# Editing a minibinder against a bacterial HAD domain

The target is a HAD domain-containing protein from Betaproteobacteria. Its binding site combines an exposed loop with a neighbouring helical, arginine-bearing surface.

Target sequence: MTTLFSDFDGVLHPADAATFDCTGRLVADPRLFAWLPVLADILVPYPAVRIVVSSDWRRWLDDDNLRRVLGPLAPRFAGVVQTWGASRVDEILTEARRRKLTTWLAVDDHPTVVAASRRDARFIACEPDTGLSALPVQVRLRATLADLVNRS

Starting minibinder, 69 residues: MKKKYEDFSDVLLYVLEVVEKGTNVEELKEYLKEYPFPDKDEVQVVINIAKLWNKDEIVEFLEEIKEKL

Here is the predicted structure of the unmutated complex.
């Protein structure tokens, strides 16, 4: 079984789509989740891939609402990264260890993931402004999924 | 770490639940009479998600709501 750790901001929509009003409430930006269909298309060949949310959105939405915003990917929802740490990479590695995962990957625009992606193919780096809309990211994600799923 | 934010508005979250469950448009109409969407942007987010769920009847209704705001 393969687990995808998925960020939202800078992955499923532009990073600047997630903003807060003066009362501290998350603003409903119509660009939110605009690139979710891209992820859905990439995952079509892999019905057994589960999604664990690594996004800061796990601070703001409960699990039911996180699952709902995933749309067609909602059946894949397998919870959230429970660890809060100094870096996104550390949070993901700790969660993978906690779940005893042998096969996983992560897609994220966080600077620690960008750095890790240069030495570990399981980390797929996004640019914050283009996320999954960028063809090079889509190519890398498809290749990594094919490699991980075919190995297991 | 201290949670500083609540969920989206209650209306947005309720409509997301309805979209997922495929509840008919009439139940949604009754809810929105009492608890209307506060602005077009919240409706648009739900429309986008409802399209992902392939809920065409709900999408059509939500587009009508958006045009009235």
């Amino acid at each position: 079984m393969t687990t995808l750790f998925s960020d939202f901001d800078g992955v499923l929509h532009p990073a600047d789509a997630a903003t807060f009003d003066c009362t501290g409430r998350l603003v409903a930006d119509p660009r939110l989740f605009a690139w979710l269909p891209v992820l859905a298309d990439i995952l079509v060949p892999y019905p057994a891939v589960r999604i664990v949310v690594s996004s800061d959105w796990r601070r703001w939405l409960d699990d039911d609402n996180l699952r709902r915003v995933l749309g067609p990917l909602a059946p894949r929802f397998a919870g959230v990264v429970q660890t809060w740490g100094a870096s996104r990479v550390d949070e993901i590695l700790t969660e993978a260890r906690r779940r005893k995962l042998t096969t996983w990957l992560a897609v994220d625009d966080h600077p620690t993931v960008v750095a890790a992606s240069r030495r570990d193919a399981r980390f797929i780096a996004c640019e914050p402004d283009t996320g999954l809309s960028a063809l090079p990211v889509q190519v890398r994600l498809r290749a990594t999924l094919a490699d991980l799923v075919n190995r297991s | 770490m201290k949670k500083k934010y609540e969920d989206f508005s209650d209306v947005l979250l309720y409509v997301l639940e309805v979209v997922e469950k495929g509840t008919n448009v009439e139940e949604l109409k009754e809810y929105l009479k009492e608890y209307p969407f506060p602005d077009k942007d919240e409706v648009q987010v739900v429309i986008n998600i409802a399209k992902l769920w392939n809920k065409d009847e709900i999408v059509e209704f939500l587009e009508e709501i958006k045009e009235k705001l």

The binder's helix 1 runs past target Leu26, Asn65, Arg67 and Arg68, while its helix 3 lies over target Pro30, Val69 and Pro72. All structures and binding effects here are computed, not measured. Each mutant edits the binder and is compared with the incumbent, the best design so far.

## Mutant 1

Problem: What does F8Q do in helix 1?

Solution: Computed binding goes down, and the edit is dropped. Phe8 packs against target Leu26, Ala28, Leu32, Trp57 and Leu61, whereas the mutant cannot be placed with confidence. A polar amide probably suits this hydrophobic patch poorly.

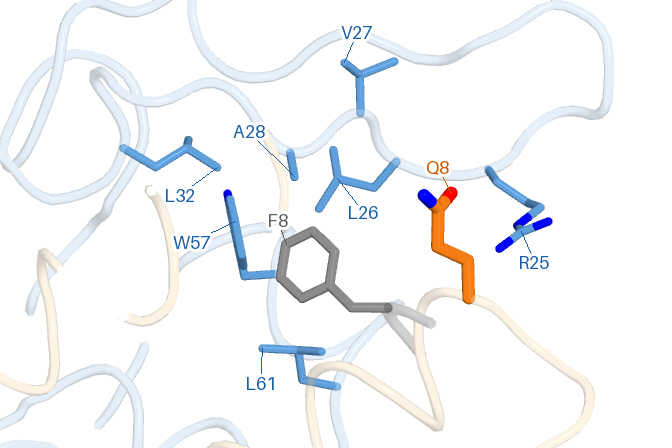
F8Q laid onto the earlier design's pose near target Leu26, Ala28 and Trp57, with the old side chain gray, the new one orange and target residues blue. Here and below, any dashes link polar atoms that lie close in one sampled model; the text counts only contacts that most of the models share.

## Mutant 2

Problem: How does E42A, in helix 3, fare?

Solution: It is predicted to boost binding and becomes the incumbent. Both side chains only graze target Ala28, though binder Asp41 now packs there. Alanine may help by favoring the helix or removing a charge beside a nonpolar residue.

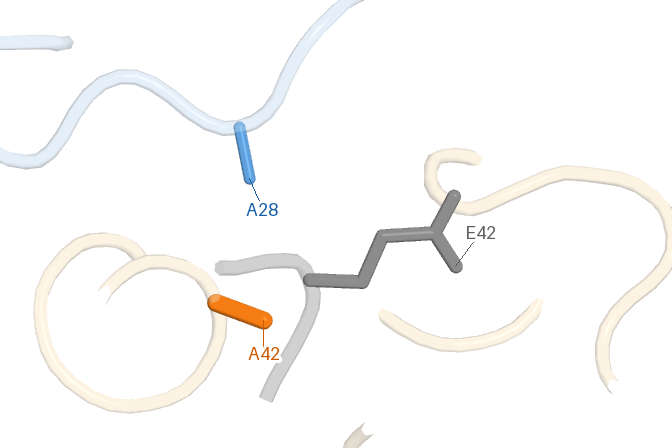
E42A beside target Ala28.

## Mutant 3

Problem: What follows from shortening a helix 1 acid with E20D?

Solution: Predicted binding is much weaker, so Glu20 stays. Glutamate forms a salt bridge with target Arg67, while the mutant has no reliable pose. In this arrangement, aspartate may be too short to reach.

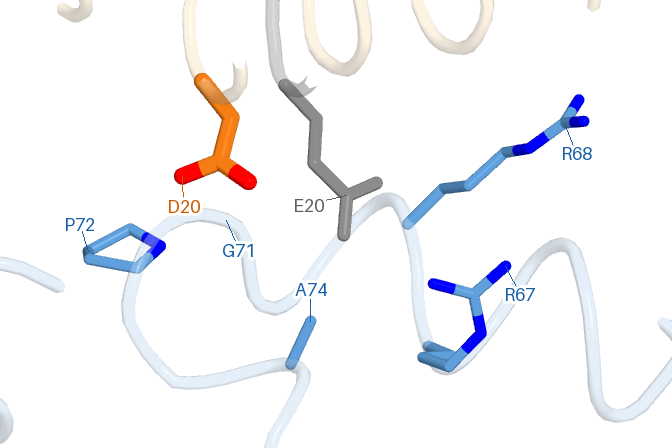
E20D near target Arg67 and Arg68.

## Mutant 4

Problem: What happens when I49Q makes a helix 3 position polar?

Solution: The mutant is superior by the score and takes over as incumbent. Ile49 packs on target Phe33, Leu36 and Val69; Gln49 merely brushes Phe33, Arg68 and Val69, and the binder shifts. Binder Asp7 gains a salt bridge to target Arg25, Leu13 packs on Leu61, and Glu20 on Arg68. Meanwhile binder Asp41 leaves target Ala28, and Asn48 loses Phe33 and a hydrogen bond to the Leu32 backbone. The benefit plausibly comes from the new seating.

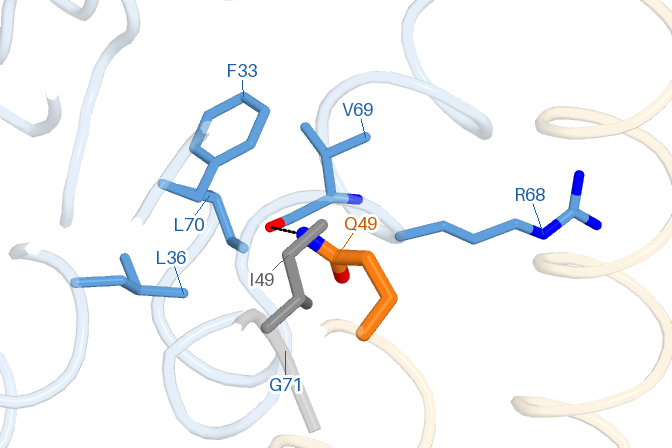
I49Q among target Phe33, Leu36, Arg68 and Val69.

## Mutant 5

Problem: What is the effect of D41G in helix 3?

Solution: The result is a large predicted loss, and Asp41 remains. It rests against target Pro30, and with glycine the pose becomes uncertain. Glycine removes that packing surface and may also loosen the helix.

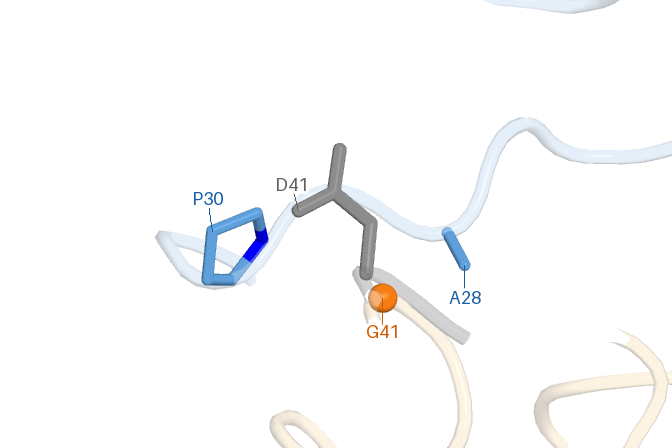
D41G near target Ala28 and Pro30.

## Mutant 6

Problem: How does the small, branched side chain of F8V compare?

Solution: It is inferior by the score and is set aside. In the incumbent, Phe8 packs on target Leu26 and Ala28, but valine scarcely reaches Ala28. Hydrophobic character alone seems insufficient.

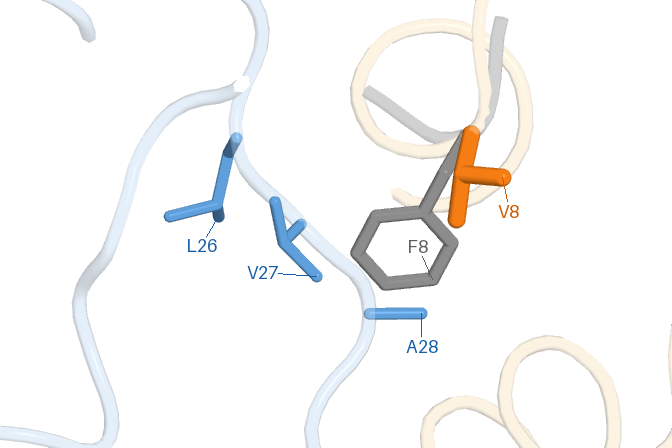
F8V beside target Leu26, Val27 and Ala28.

## Mutant 7

Problem: What does F8L do at the same position?

Solution: Computed binding goes down, so Phe8 stays. Leucine keeps the packing on target Ala28 but misses Leu26. Together with the glutamine and valine mutants, this suggests a preference for a broad aromatic side chain.

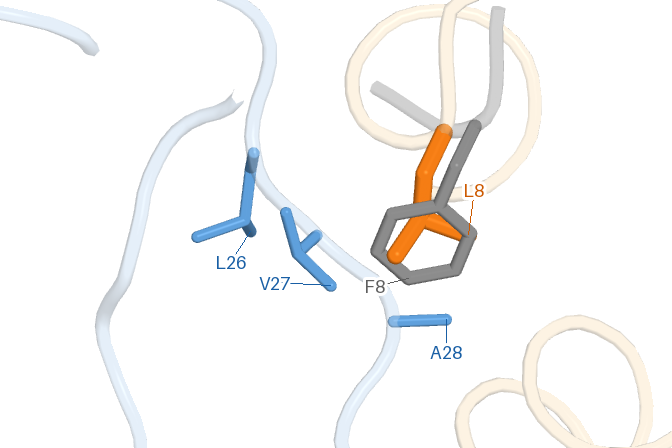
F8L beside target Leu26, Val27 and Ala28.

## Mutant 8

Problem: What comes of making position 49 hydrophobic again with Q49L?

Solution: Predicted binding is far weaker, and Gln49 is retained. Leucine trades glutamine's light touches for packing on target Phe33, while binder Trp53 loses its hydrogen bond to the Arg68 backbone. Both isoleucine and leucine trail glutamine, perhaps because their branched shapes seat the helix less favorably.

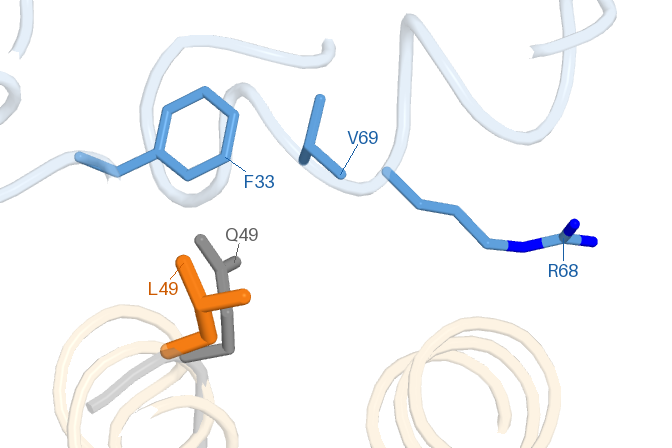
Q49L near target Phe33, Arg68 and Val69.

## Mutant 9

Problem: How does S9H, in helix 1, affect the design?

Solution: Computed binding is essentially unchanged, so the incumbent stands. Both residues hydrogen-bond to the backbone of target Leu26, and histidine adds packing on Arg25. Binder Asp10 gains a salt bridge to Arg25, while Val45 loses target Leu32. These changes may offset one another.

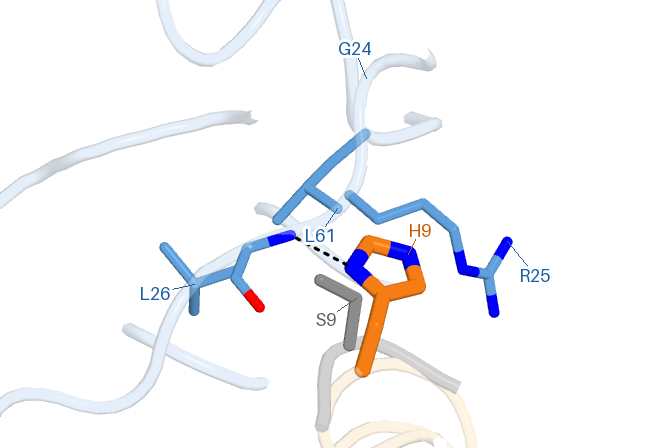
S9H beside target Arg25 and Leu26.

## Mutant 10

Problem: What does L16E do by adding an acid to helix 1?

Solution: It is predicted to diminish binding sharply and is discarded. Leu16 packs against target Arg68, whereas the mutant yields no trustworthy pose. Arginine has a hydrocarbon stem as well as a charged tip, and this position probably needs a nonpolar partner for the stem.

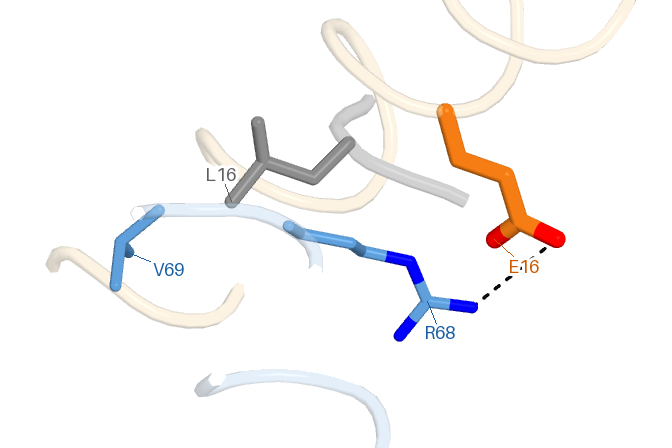
L16E near target Arg68 and Val69.

## Mutant 11

Problem: What results from E17D, one position along?

Solution: This is a predicted loss, and Glu17 stays. Aspartate keeps the packing on target Arg68 and even adds a salt bridge. However, binder Glu20 stops packing on Arg68, and Val45 loses target Leu32. The new ion pair may not repay the disturbance to nearby packing.

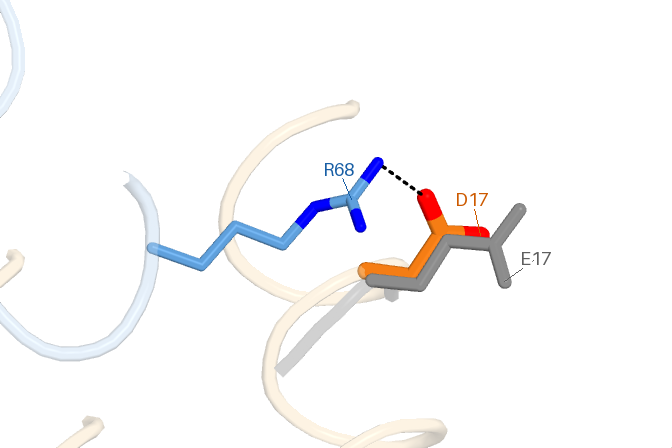
E17D beside target Arg68.

## Mutant 12

Problem: How does N48T fare in helix 3?

Solution: Computed binding goes down steeply, leaving Asn48 in place. Asparagine hydrogen-bonds to the backbone of target Pro30. Threonine makes no lasting contact, although binder Asp41 regains target Ala28. Its hydroxyl probably lacks the reach of the amide.

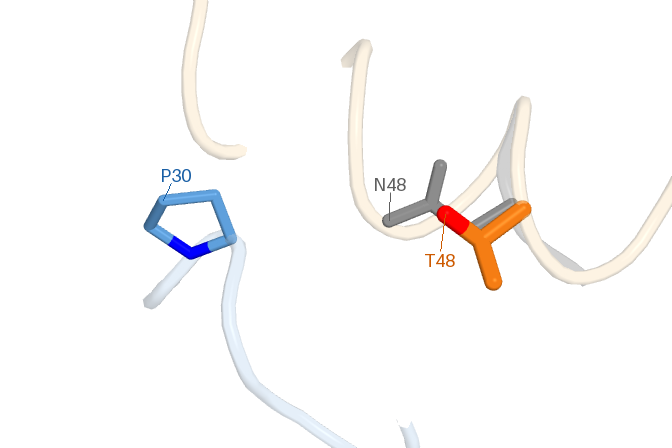
N48T beside target Pro30.

## Mutant 13

Problem: What does E20D do now that the incumbent carries Gln49?

Solution: It brings a large predicted gain and becomes the incumbent. Asp20, like Glu20, forms salt bridges with target Arg67 and Arg68 and packs on Arg68. Binder Phe8 loses target Leu26 and Val45 loses Leu32, so the contacts do not explain the gain.

Only I49Q separates this from mutant 3. Its shifted pose may bring the arginines within reach of a shorter, less flexible acid.

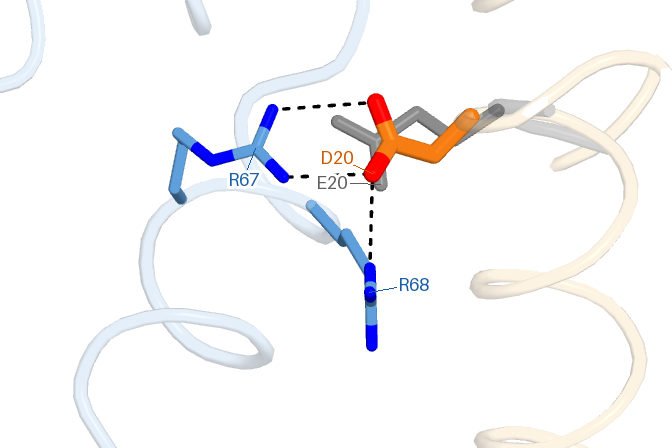
E20D beside target Arg67 and Arg68.

## Mutant 14

Problem: What is the effect of K55M, in the loop after helix 3?

Solution: Predicted binding holds about level, and the edit is not kept. Neither lysine nor methionine touches the target steadily, which probably explains the indifference. Binder Leu16 picks up target Val69 without evident benefit.

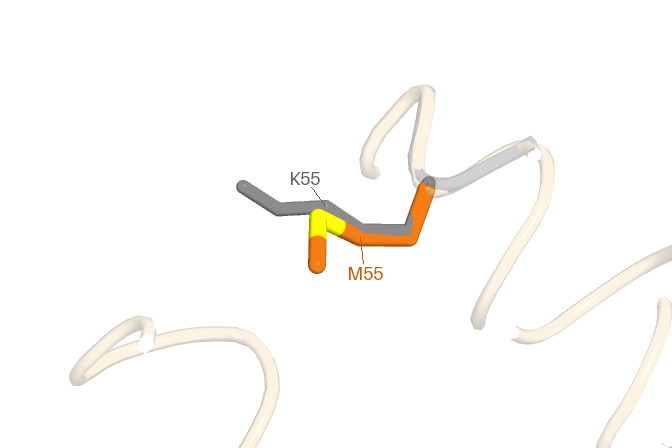
K55M, with no target residue close enough to be drawn.

## Mutant 15

Problem: What happens when D7E lengthens an acid in the loop before helix 1?

Solution: The two designs are comparable by the score, so Asp7 remains. Either acid packs on target Arg25 and forms a salt bridge with it. Flexible partners can presumably absorb the difference in length.

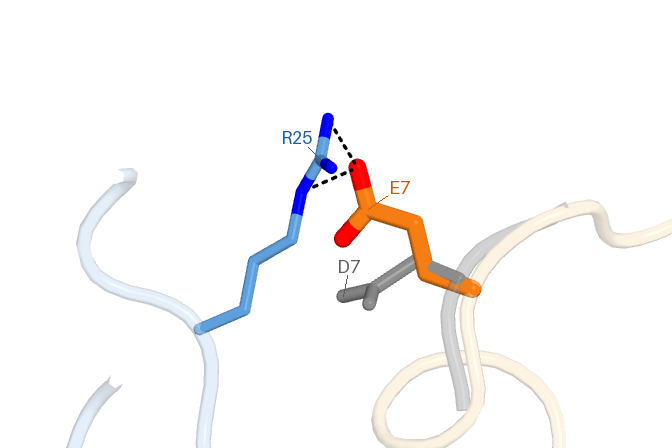
D7E beside target Arg25.

## Mutant 16

Problem: How does W53Y, an aromatic swap in helix 3, compare?

Solution: It is far inferior by the score and is dropped. Trp53 hydrogen-bonds to the backbone of target Arg68 and packs on Arg68, Gly71 and Ala74. Tyrosine keeps the hydrogen bond but packs only on Gly71, while binder Leu16 gains target Val69. The larger indole surface appears to matter.

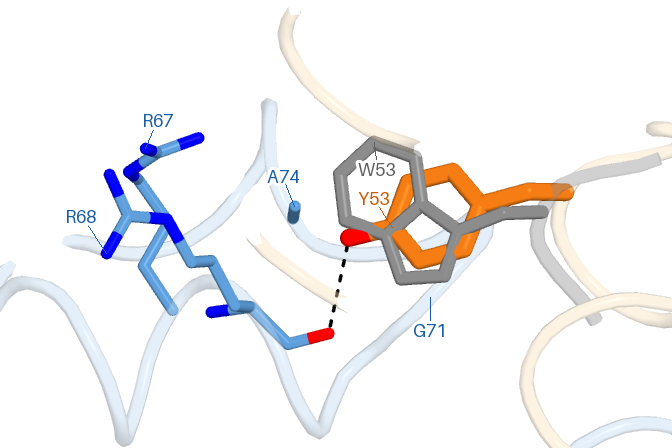
W53Y near target Arg68, Gly71 and Ala74.

## Mutant 17

Problem: What does W53T do at that position?

Solution: Predicted binding is much weaker, so Trp53 stays. Threonine loses the hydrogen bond and hardly touches target Gly71. The binder shifts, restoring Phe8's packing on target Leu26 and moving Lys21 away from the like-charged target Arg68. Neither change appears to make up for the missing rings.

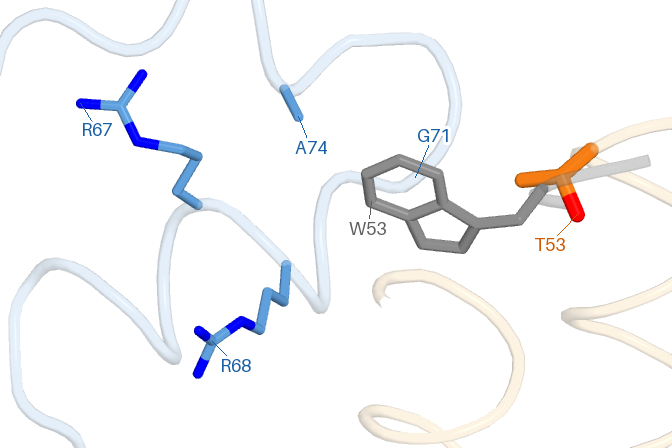
W53T near target Arg68, Gly71 and Ala74.

## The resulting design

The best design is mutant 13, carrying E20D+E42A+I49Q. Its predicted binding is far stronger than that of the starting design, and its interface is modelled with confidence.

Final sequence: MKKKYEDFSDVLLYVLEVVDKGTNVEELKEYLKEYPFPDKDAVQVVINQAKLWNKDEIVEFLEEIKEKL

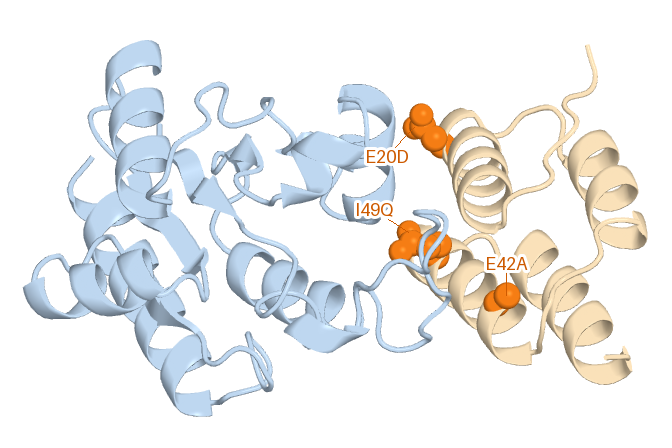
The final complex, with the target pale blue, the binder pale orange and the side chains changed by E20D+E42A+I49Q as orange spheres.

## What this target wants

The predictions favor surrounding target Arg68 with complementary binder side chains: nonpolar Leu16, Glu17, the broad indole of Trp53, and an acid at position 20 that also reaches target Arg67. Aspartate is preferred at 20 when Gln49 is present, and glutamate with Ile49.

Along the target's loop, they favor aromatic Phe8 against Ala28, Asp41 against Pro30, and the Asn48 amide bonded to the Pro30 backbone. Either acid serves at position 7, opposite target Arg25. Alanine at 42 and glutamine at 49 are favored despite little direct contact. Binder Leu13, Gln44, Val45 and Leu52 add packing but remain untested.

The predictions argue against smaller side chains at 8 or 53, glutamate at 16, aspartate at 17, glycine at 41, threonine at 48, and isoleucine or leucine at 49. An added contact does not ensure a predicted gain, and an edit's value can reverse when the pose shifts.